# Side-chain preferences of a nanobody against a PAS domain-containing protein

A cysteine in the last turn of a helix, with a tyrosine, an aspartate and several lysines nearby, marks the site examined here. It belongs to the target, a PAS domain-containing protein from Oscillospiraceae.

Target sequence: MGDVTMLNQYFKSVIDQDTAPVVICNVNCTILYMNPSAIRRYKADLTGKNLKDCHNQHSNHMIDQVVAWFQQSTAHNIVYTYHKEKDQRDVYMVALRDDCGSLIGFYEKHEYRKAETMKIYDIGGNENA

Starting nanobody: QVKLEESGGGLVQAGGSLRLSCAASERTFTSYAVAWFRQAPGAEREFVAVISWTGALTYYADSVKGRFTISRDNAKVTVYLQMNNLKREDTAVYFCAVMDLGFPYTEPEDALYWGQGTQVTVSS

A model of the two together, with the target as the first chain:
Amino acid sequence: MGDVTMLNQYFKSVIDQDTAPVVICNVNCTILYMNPSAIRRYKADLTGKNLKDCHNQHSNHMIDQVVAWFQQSTAHNIVYTYHKEKDQRDVYMVALRDDCGSLIGFYEKHEYRKAETMKIYDIGGNENA
Amino acid sequence: QVKLEESGGGLVQAGGSLRLSCAASERTFTSYAVAWFRQAPGAEREFVAVISWTGALTYYADSVKGRFTISRDNAKVTVYLQMNNLKREDTAVYFCAVMDLGFPYTEPEDALYWGQGTQVTVSS
Repeated sequence: MGDVTMLNQYFKSVIDQDTAPVVICNVNCTILYMNPSAIRRYKADLTGKNLKDCHNQHSNHMIDQVVAWFQQSTAHNIVYTYHKEKDQRDVYMVALRDDCGSLIGFYEKHEYRKAETMKIYDIGGNENA
Repeated sequence: QVKLEESGGGLVQAGGSLRLSCAASERTFTSYAVAWFRQAPGAEREFVAVISWTGALTYYADSVKGRFTISRDNAKVTVYLQMNNLKREDTAVYFCAVMDLGFPYTEPEDALYWGQGTQVTVSS
């Protein structure tokens, strides 16, 4: 049990360090967690609010269909939902499941497709000296 | 196509109040989050406030928080911006916008449709 608790800290840190937004919801679309990037993107910590209040009404119908599709099979785990051309960003819904395979929620996964501009190993040193 | 018409702008002294309205031509407006933006002369268009499609969630720019209140009446197909304790810095053309991806997107690039704008001028 101590190992699971420590591993949960590692998982949270991985999510918190992600430069892309992560929004975690239960099956009723309640927002359970937003990483720092999501809070910056959405300009607020919306934890405890319902995701359906955040989206437009027509998008909410599609969210319901995706959740239902995730419920049909444990092989149904990711849906491509949107492309934002200006940001070069792809958005997905990804199923979250317990150890028994039961759907417990989903998260919004964002992927930025722009070329990387960070220098390799940019730690301010004389790496190649 | 949703046509948006802002009204309620005008000249007001500092410390005063105005209420802006954004009325829409189509009931599909009530299925969208709506935001107010403003643009001062020579400046970029900046976010002011956004309201979710049901009216349950609101978000404000720090510069107007506590002074401005966004609300909506979906039966009247209208969104409002109540502006209190107005300051000279609030002088701008105010635009309502239908937000493509909903609440709480706050960038001008996230807008699907724009109104024509209404001038608000705050005198000292």

Residues are numbered sequentially along each chain, not by an antibody scheme. The starting nanobody, which is the first running best, meets the target through its CDR1, CDR2 and CDR3 loops. Every structure and outcome below is a computational prediction, untested by experiment.

## 1. F103Q

F103Q, in CDR3, underperforms the starting design by a wide margin in silico. The original phenylalanine rests against target Cys54, and their backbones share a hydrogen bond. With glutamine, the model cannot place the binder reliably. Glutamine offers the same backbone groups, so the loss suggests that this position needs a large nonpolar surface.

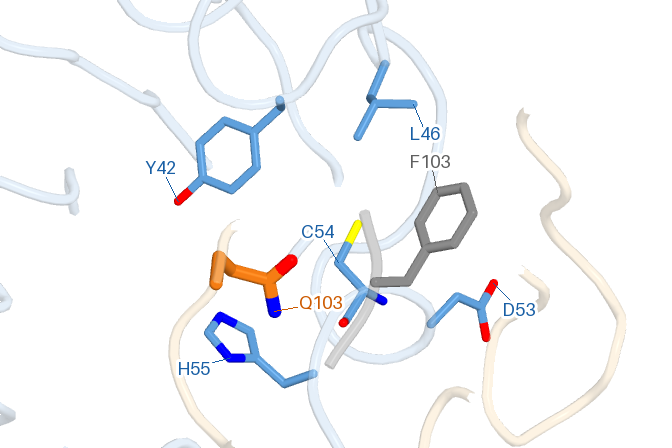
F103Q laid onto the earlier design's pose, with the old side chain in gray, the new one in orange, and target Tyr42, Leu46, Asp53, Cys54 and His55 in blue. Here and below, any dashes link polar atoms that lie close in one sampled model; the text follows the consensus of the predictions, so the two can differ.

## 2. F103W

F103W, at the same position, comes out ahead in the prediction and becomes the running best. Tryptophan preserves the contacts with target Cys54, while also lying against target Tyr42 and hydrogen-bonding to its backbone. The indole probably suits this spot because it combines a broader ring with an NH donor. Elsewhere, binder Tyr105 gains a hydrogen bond to the Cys54 backbone, and the backbone of binder Asp100 loses one to target Asn56.

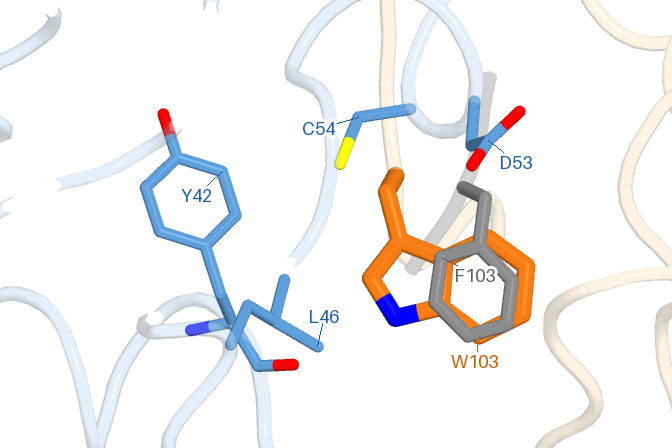
F103W beside target Tyr42, Leu46, Asp53 and Cys54.

## 3. Y59E

The CDR2 mutation Y59E brings a large predicted loss and is dropped. Glutamate touches target Lys43 as the tyrosine does, but forms no salt bridge, and binder Thr54 loses its hydrogen bond to target Asp53. A flat ring may support the lysine's aliphatic stem better than a flexible acid can.

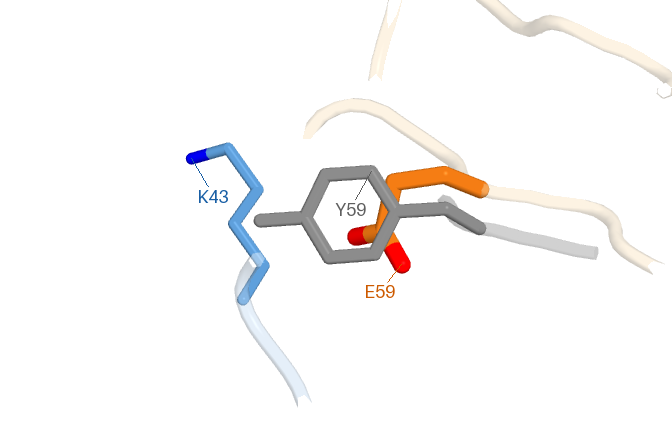
Y59E beside target Lys43.

## 4. P104Y

With P104Y in CDR3, the design is less likely to bind, by the model, so proline stays. In the running best, proline sits against target Lys43. Tyrosine instead reaches target Tyr42, Cys54 and His55, hydrogen-bonding to the histidine. Binder Asp100 regains its bond to target Asn56, while binder Tyr105 loses its bond to Cys54. The new contacts may not compensate for giving up proline's restraint on the loop.

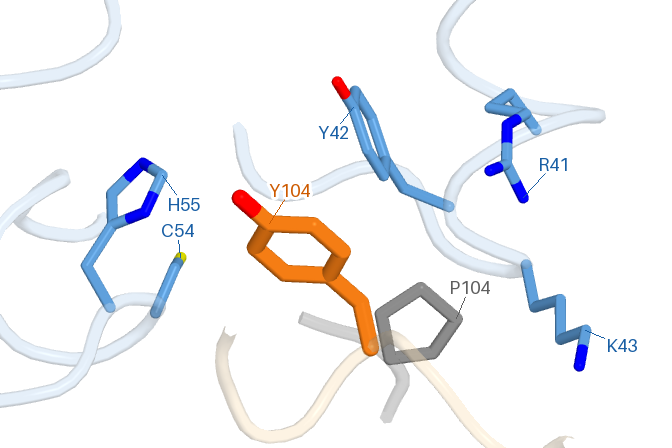
P104Y with target Arg41, Tyr42, Lys43, Cys54 and His55.

## 5. L101G

L101G, also in CDR3, outperforms the running best in silico and is carried forward with F103W. Leucine leans on target Tyr82, and its backbone hydrogen-bonds to target His55, whereas glycine only grazes target Arg41 and Tyr82. These contacts do not explain the gain, although glycine might let the loop adopt a less strained shape.

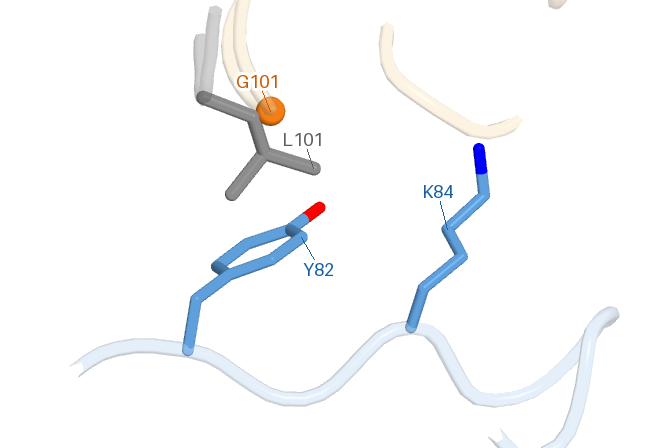
L101G near target Tyr82 and Lys84.

## 6. Y105F

Y105F removes a hydroxyl from CDR3 and yields a predicted gain, making F103W+L101G+Y105F the running best. The tyrosine's hydrogen bond to the backbone of target Cys54 gives way to packing against that residue, and binder Glu109 loses its packing with target Lys86 while remaining salt-bridged. A plain ring may be preferable here because burying a hydroxyl means stripping it of water.

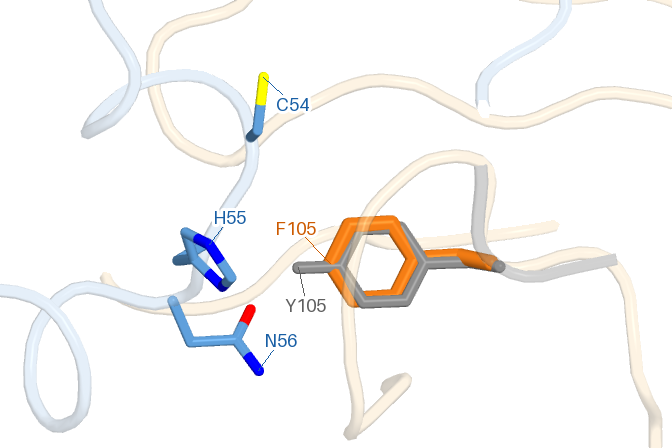
Y105F beside target Cys54, His55 and Asn56.

## 7. L57D

In CDR2, L57D comes out far behind in the prediction and is discarded. Leucine covers target Asp53 and Cys54. Aspartate forms a salt bridge with target Lys49, but also brings its negative charge close to Asp53. Binder Thr54 loses its bond to Asp53, and binder Trp103 loses its hold on target Tyr42. Repulsion and lost nonpolar cover plausibly outweigh both the bridge and the new contacts of binder Trp53 and Phe105 with target Asn56 and His55, respectively.

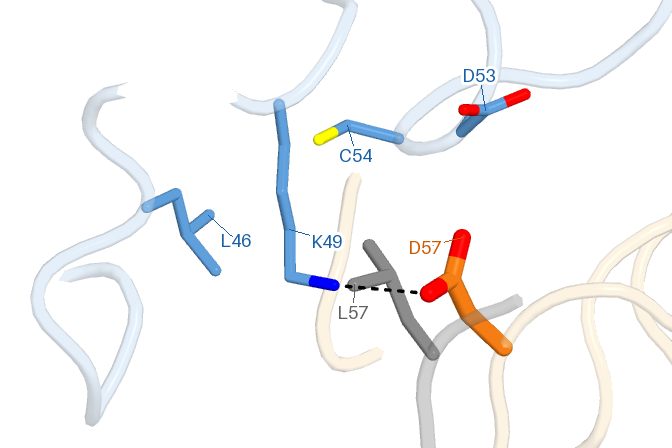
L57D among target Leu46, Lys49, Asp53 and Cys54.

## 8. E109D

E109D shortens a CDR3 side chain and leaves the prediction essentially unchanged, so the running best keeps glutamate. Glutamate forms salt bridges with target Lys84 and Lys86, while aspartate reaches only Lys86. The bridge from this position to Lys84 therefore appears dispensable.

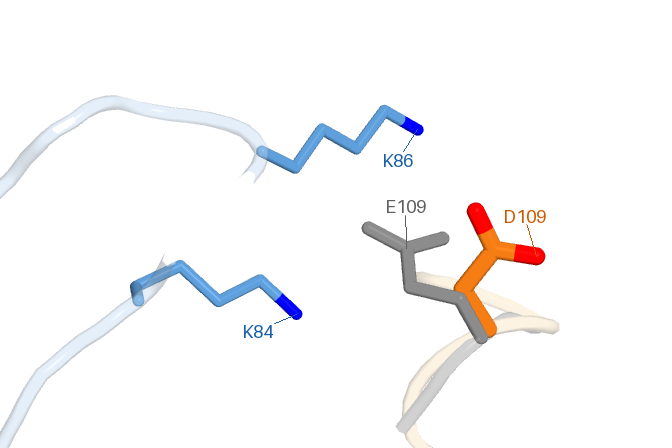
E109D facing target Lys84 and Lys86.

## 9. W103F

W103F restores the original CDR3 residue and makes the design much less likely to bind, by the model. Phenylalanine keeps the packing and backbone bond with target Cys54 and touches target Leu46, but lacks tryptophan's contacts with target Arg41 and Tyr42. The backbones of binder Ala33 and Met99 also lose their hydrogen bonds to target Asn56, and binder Leu57 leaves Cys54. Tryptophan, which is retained, seems to help seat the other loops as well as its own.

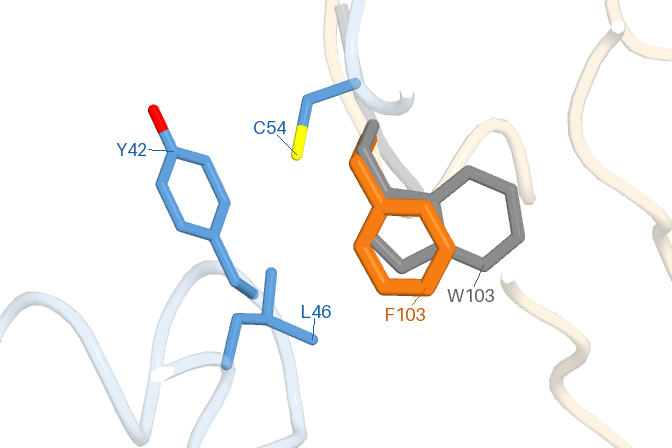
W103F beside target Tyr42, Leu46 and Cys54.

## 10. D110Y

D110Y, late in CDR3, underperforms in silico and is not kept. A salt bridge with target Lys84 is replaced by simple packing against that lysine, and binder Glu109 loses its own bridge to it. Binder Leu57 also loses contact with target Cys54, and binder Trp103 its hydrogen bond to target Tyr42. Together with E109D, this suggests that Lys84 is best left with some acidic partner.

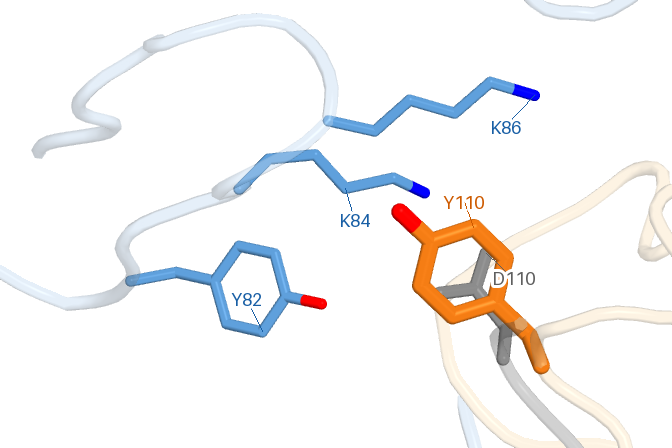
D110Y with target Tyr82, Lys84 and Lys86.

## 11. W53S

The CDR2 mutation W53S produces a predicted loss, and the running best stands. Tryptophan lies against target Gln57 and hydrogen-bonds to the backbone at target Lys52 and His55. Serine makes no consistent contact with the target, probably because it is too short to span the gap.

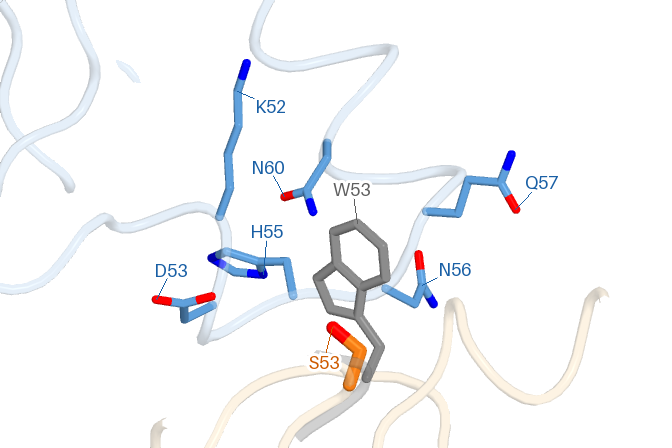
W53S near target Lys52, Asp53, His55, Asn56, Gln57 and Asn60.

## 12. W53R

W53R comes out about level with the running best in the prediction and is not adopted. Arginine keeps the bond to the backbone of target His55, though not Lys52, and rests on target Asn56 instead of Gln57. Binder Ala33 and Met99 lose their backbone bonds to Asn56. Set beside serine, the result suggests that reach and a hydrogen-bond donor matter more here than aromaticity.

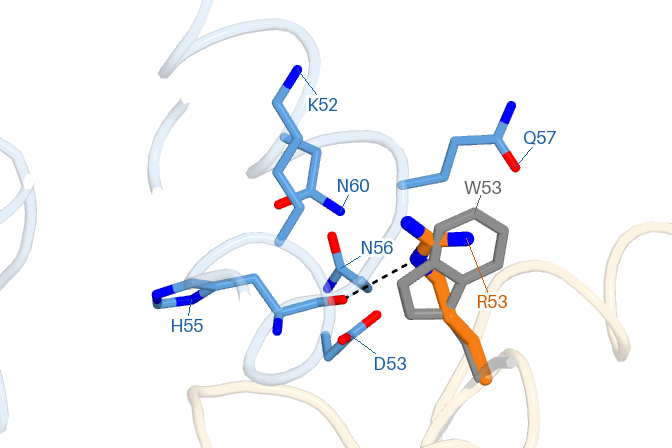
W53R near target Lys52, Asp53, His55, Asn56, Gln57 and Asn60.

## 13. P104R

P104R, in CDR3, underperforms heavily in silico and is set aside. Proline contacts target Lys43, but the arginine design has no dependable predicted placement, so its contacts cannot be read. As with tyrosine, the loop may miss proline's rigidity, and a positive charge near target Arg41 and Lys43 could add repulsion.

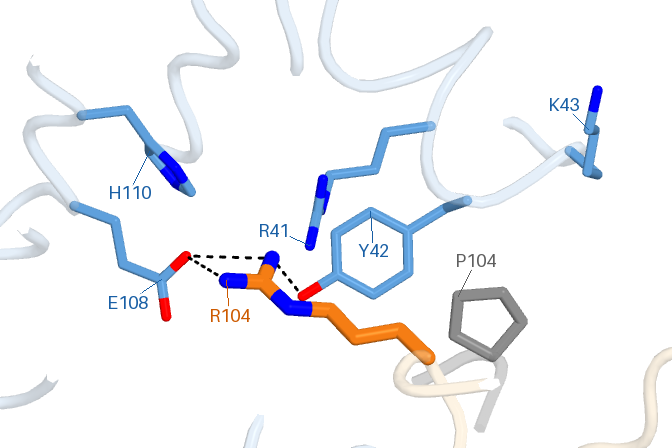
P104R with target Arg41, Tyr42, Lys43, Glu108 and His110.

## 14. F105V

For F105V in CDR3, the predicted loss is large, and phenylalanine remains. The ring lies against target Cys54, whereas valine finds no lasting contact. Binder Ala33 and Met99 lose their bonds to target Asn56, as does binder Trp103 to the backbone of target Tyr42. Nonpolar character alone seems insufficient without the length to reach the cysteine.

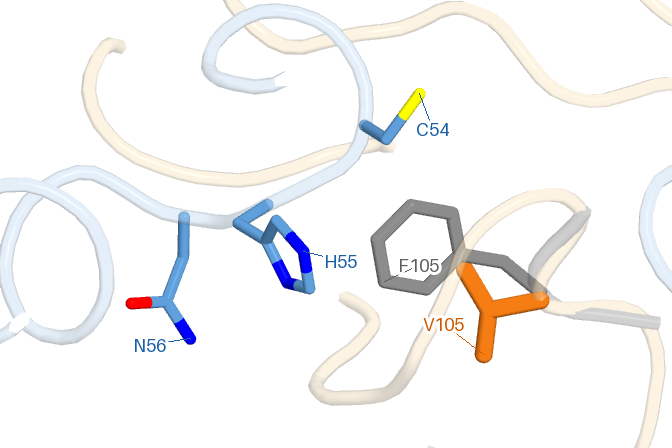
F105V beside target Cys54, His55 and Asn56.

## 15. T54S

With T54S in CDR2, the design is more likely to bind, by the model, and becomes the running best. Serine hydrogen-bonds to target Asp53 just as threonine does, while binder Trp53 loses its bond to the backbone of target His55. The contacts leave the gain unexplained, though removing a methyl group may ease crowding.

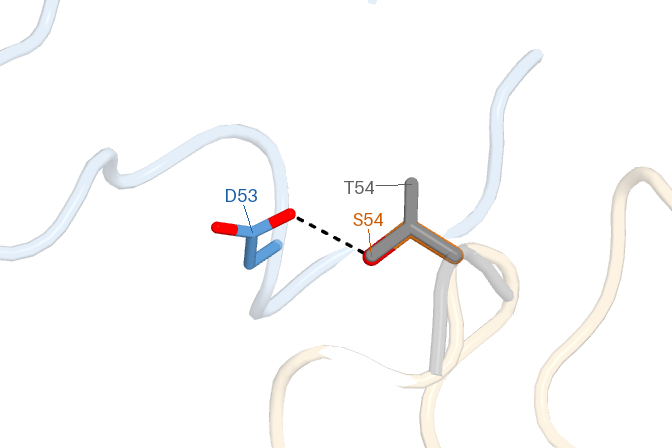
T54S beside target Asp53.

## 16. W103F

W103F, now in the design carrying T54S, falls far behind in the prediction and is again rejected. Phenylalanine retains only the backbone bond with target Cys54, losing the packing there and tryptophan's contacts with target Tyr42. Binder Ala33, Ala56 and Leu57 lose contacts with target Asn56, Asp53 and Cys54, respectively. New packing of binder Trp53 on target Asp53 and binder Pro104 on Tyr42 apparently cannot replace the indole.

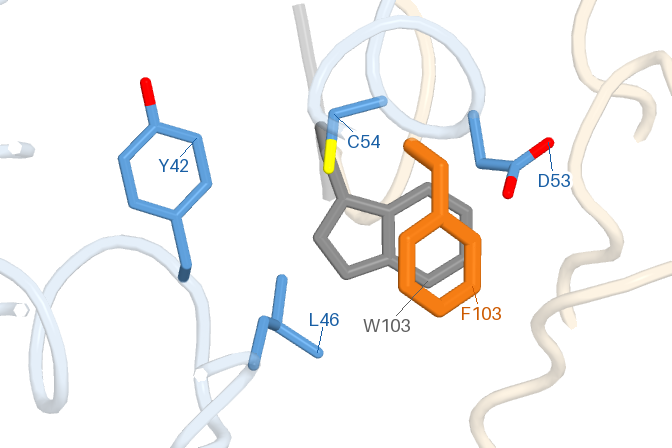
W103F with target Tyr42, Leu46, Asp53 and Cys54.

## The overall best design

The best design is T54S+L101G+F103W+Y105F. It far outperforms the starting nanobody in silico, and its interface is predicted with confidence.

Final sequence: QVKLEESGGGLVQAGGSLRLSCAASERTFTSYAVAWFRQAPGAEREFVAVISWSGALTYYADSVKGRFTISRDNAKVTVYLQMNNLKREDTAVYFCAVMDGGWPFTEPEDALYWGQGTQVTVSS

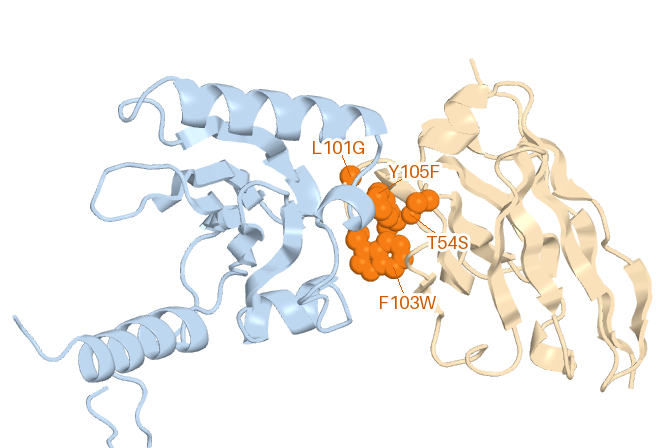
The whole final complex, with the target in pale blue, the binder in pale orange, and the side chains that differ from the start as orange spheres.

## What this target wants from a binder

The predictions favor nonpolar cover around target Cys54. On the binder, this means tryptophan at 103, which also hydrogen-bonds to the backbone of target Tyr42, together with phenylalanine at 105 and leucine at 57. Binder Pro104 and Gly101 are favored too, possibly for the shape they allow CDR3.

Around this core, the favored binder has a long hydrogen-bond donor at 53, serine at 54 facing target Asp53, and tyrosine at 59 against target Lys43. Acidic side chains meet the target's strand lysines: binder Asp110 pairs with Lys84, and either acid at 109 pairs with Lys86, as does the unvaried binder Glu107. Backbone hydrogen bonds from binder Ser31 to target Gln57, and from binder Ala33 and Met99 to target Asn56, also support the modelled interface.

The predictions argue against shrinking binder positions 103 or 105 below tryptophan and phenylalanine, placing serine at 53, introducing acids at 57 or 59, replacing Pro104 with a bulky residue, or exchanging the charge at 110 for a ring.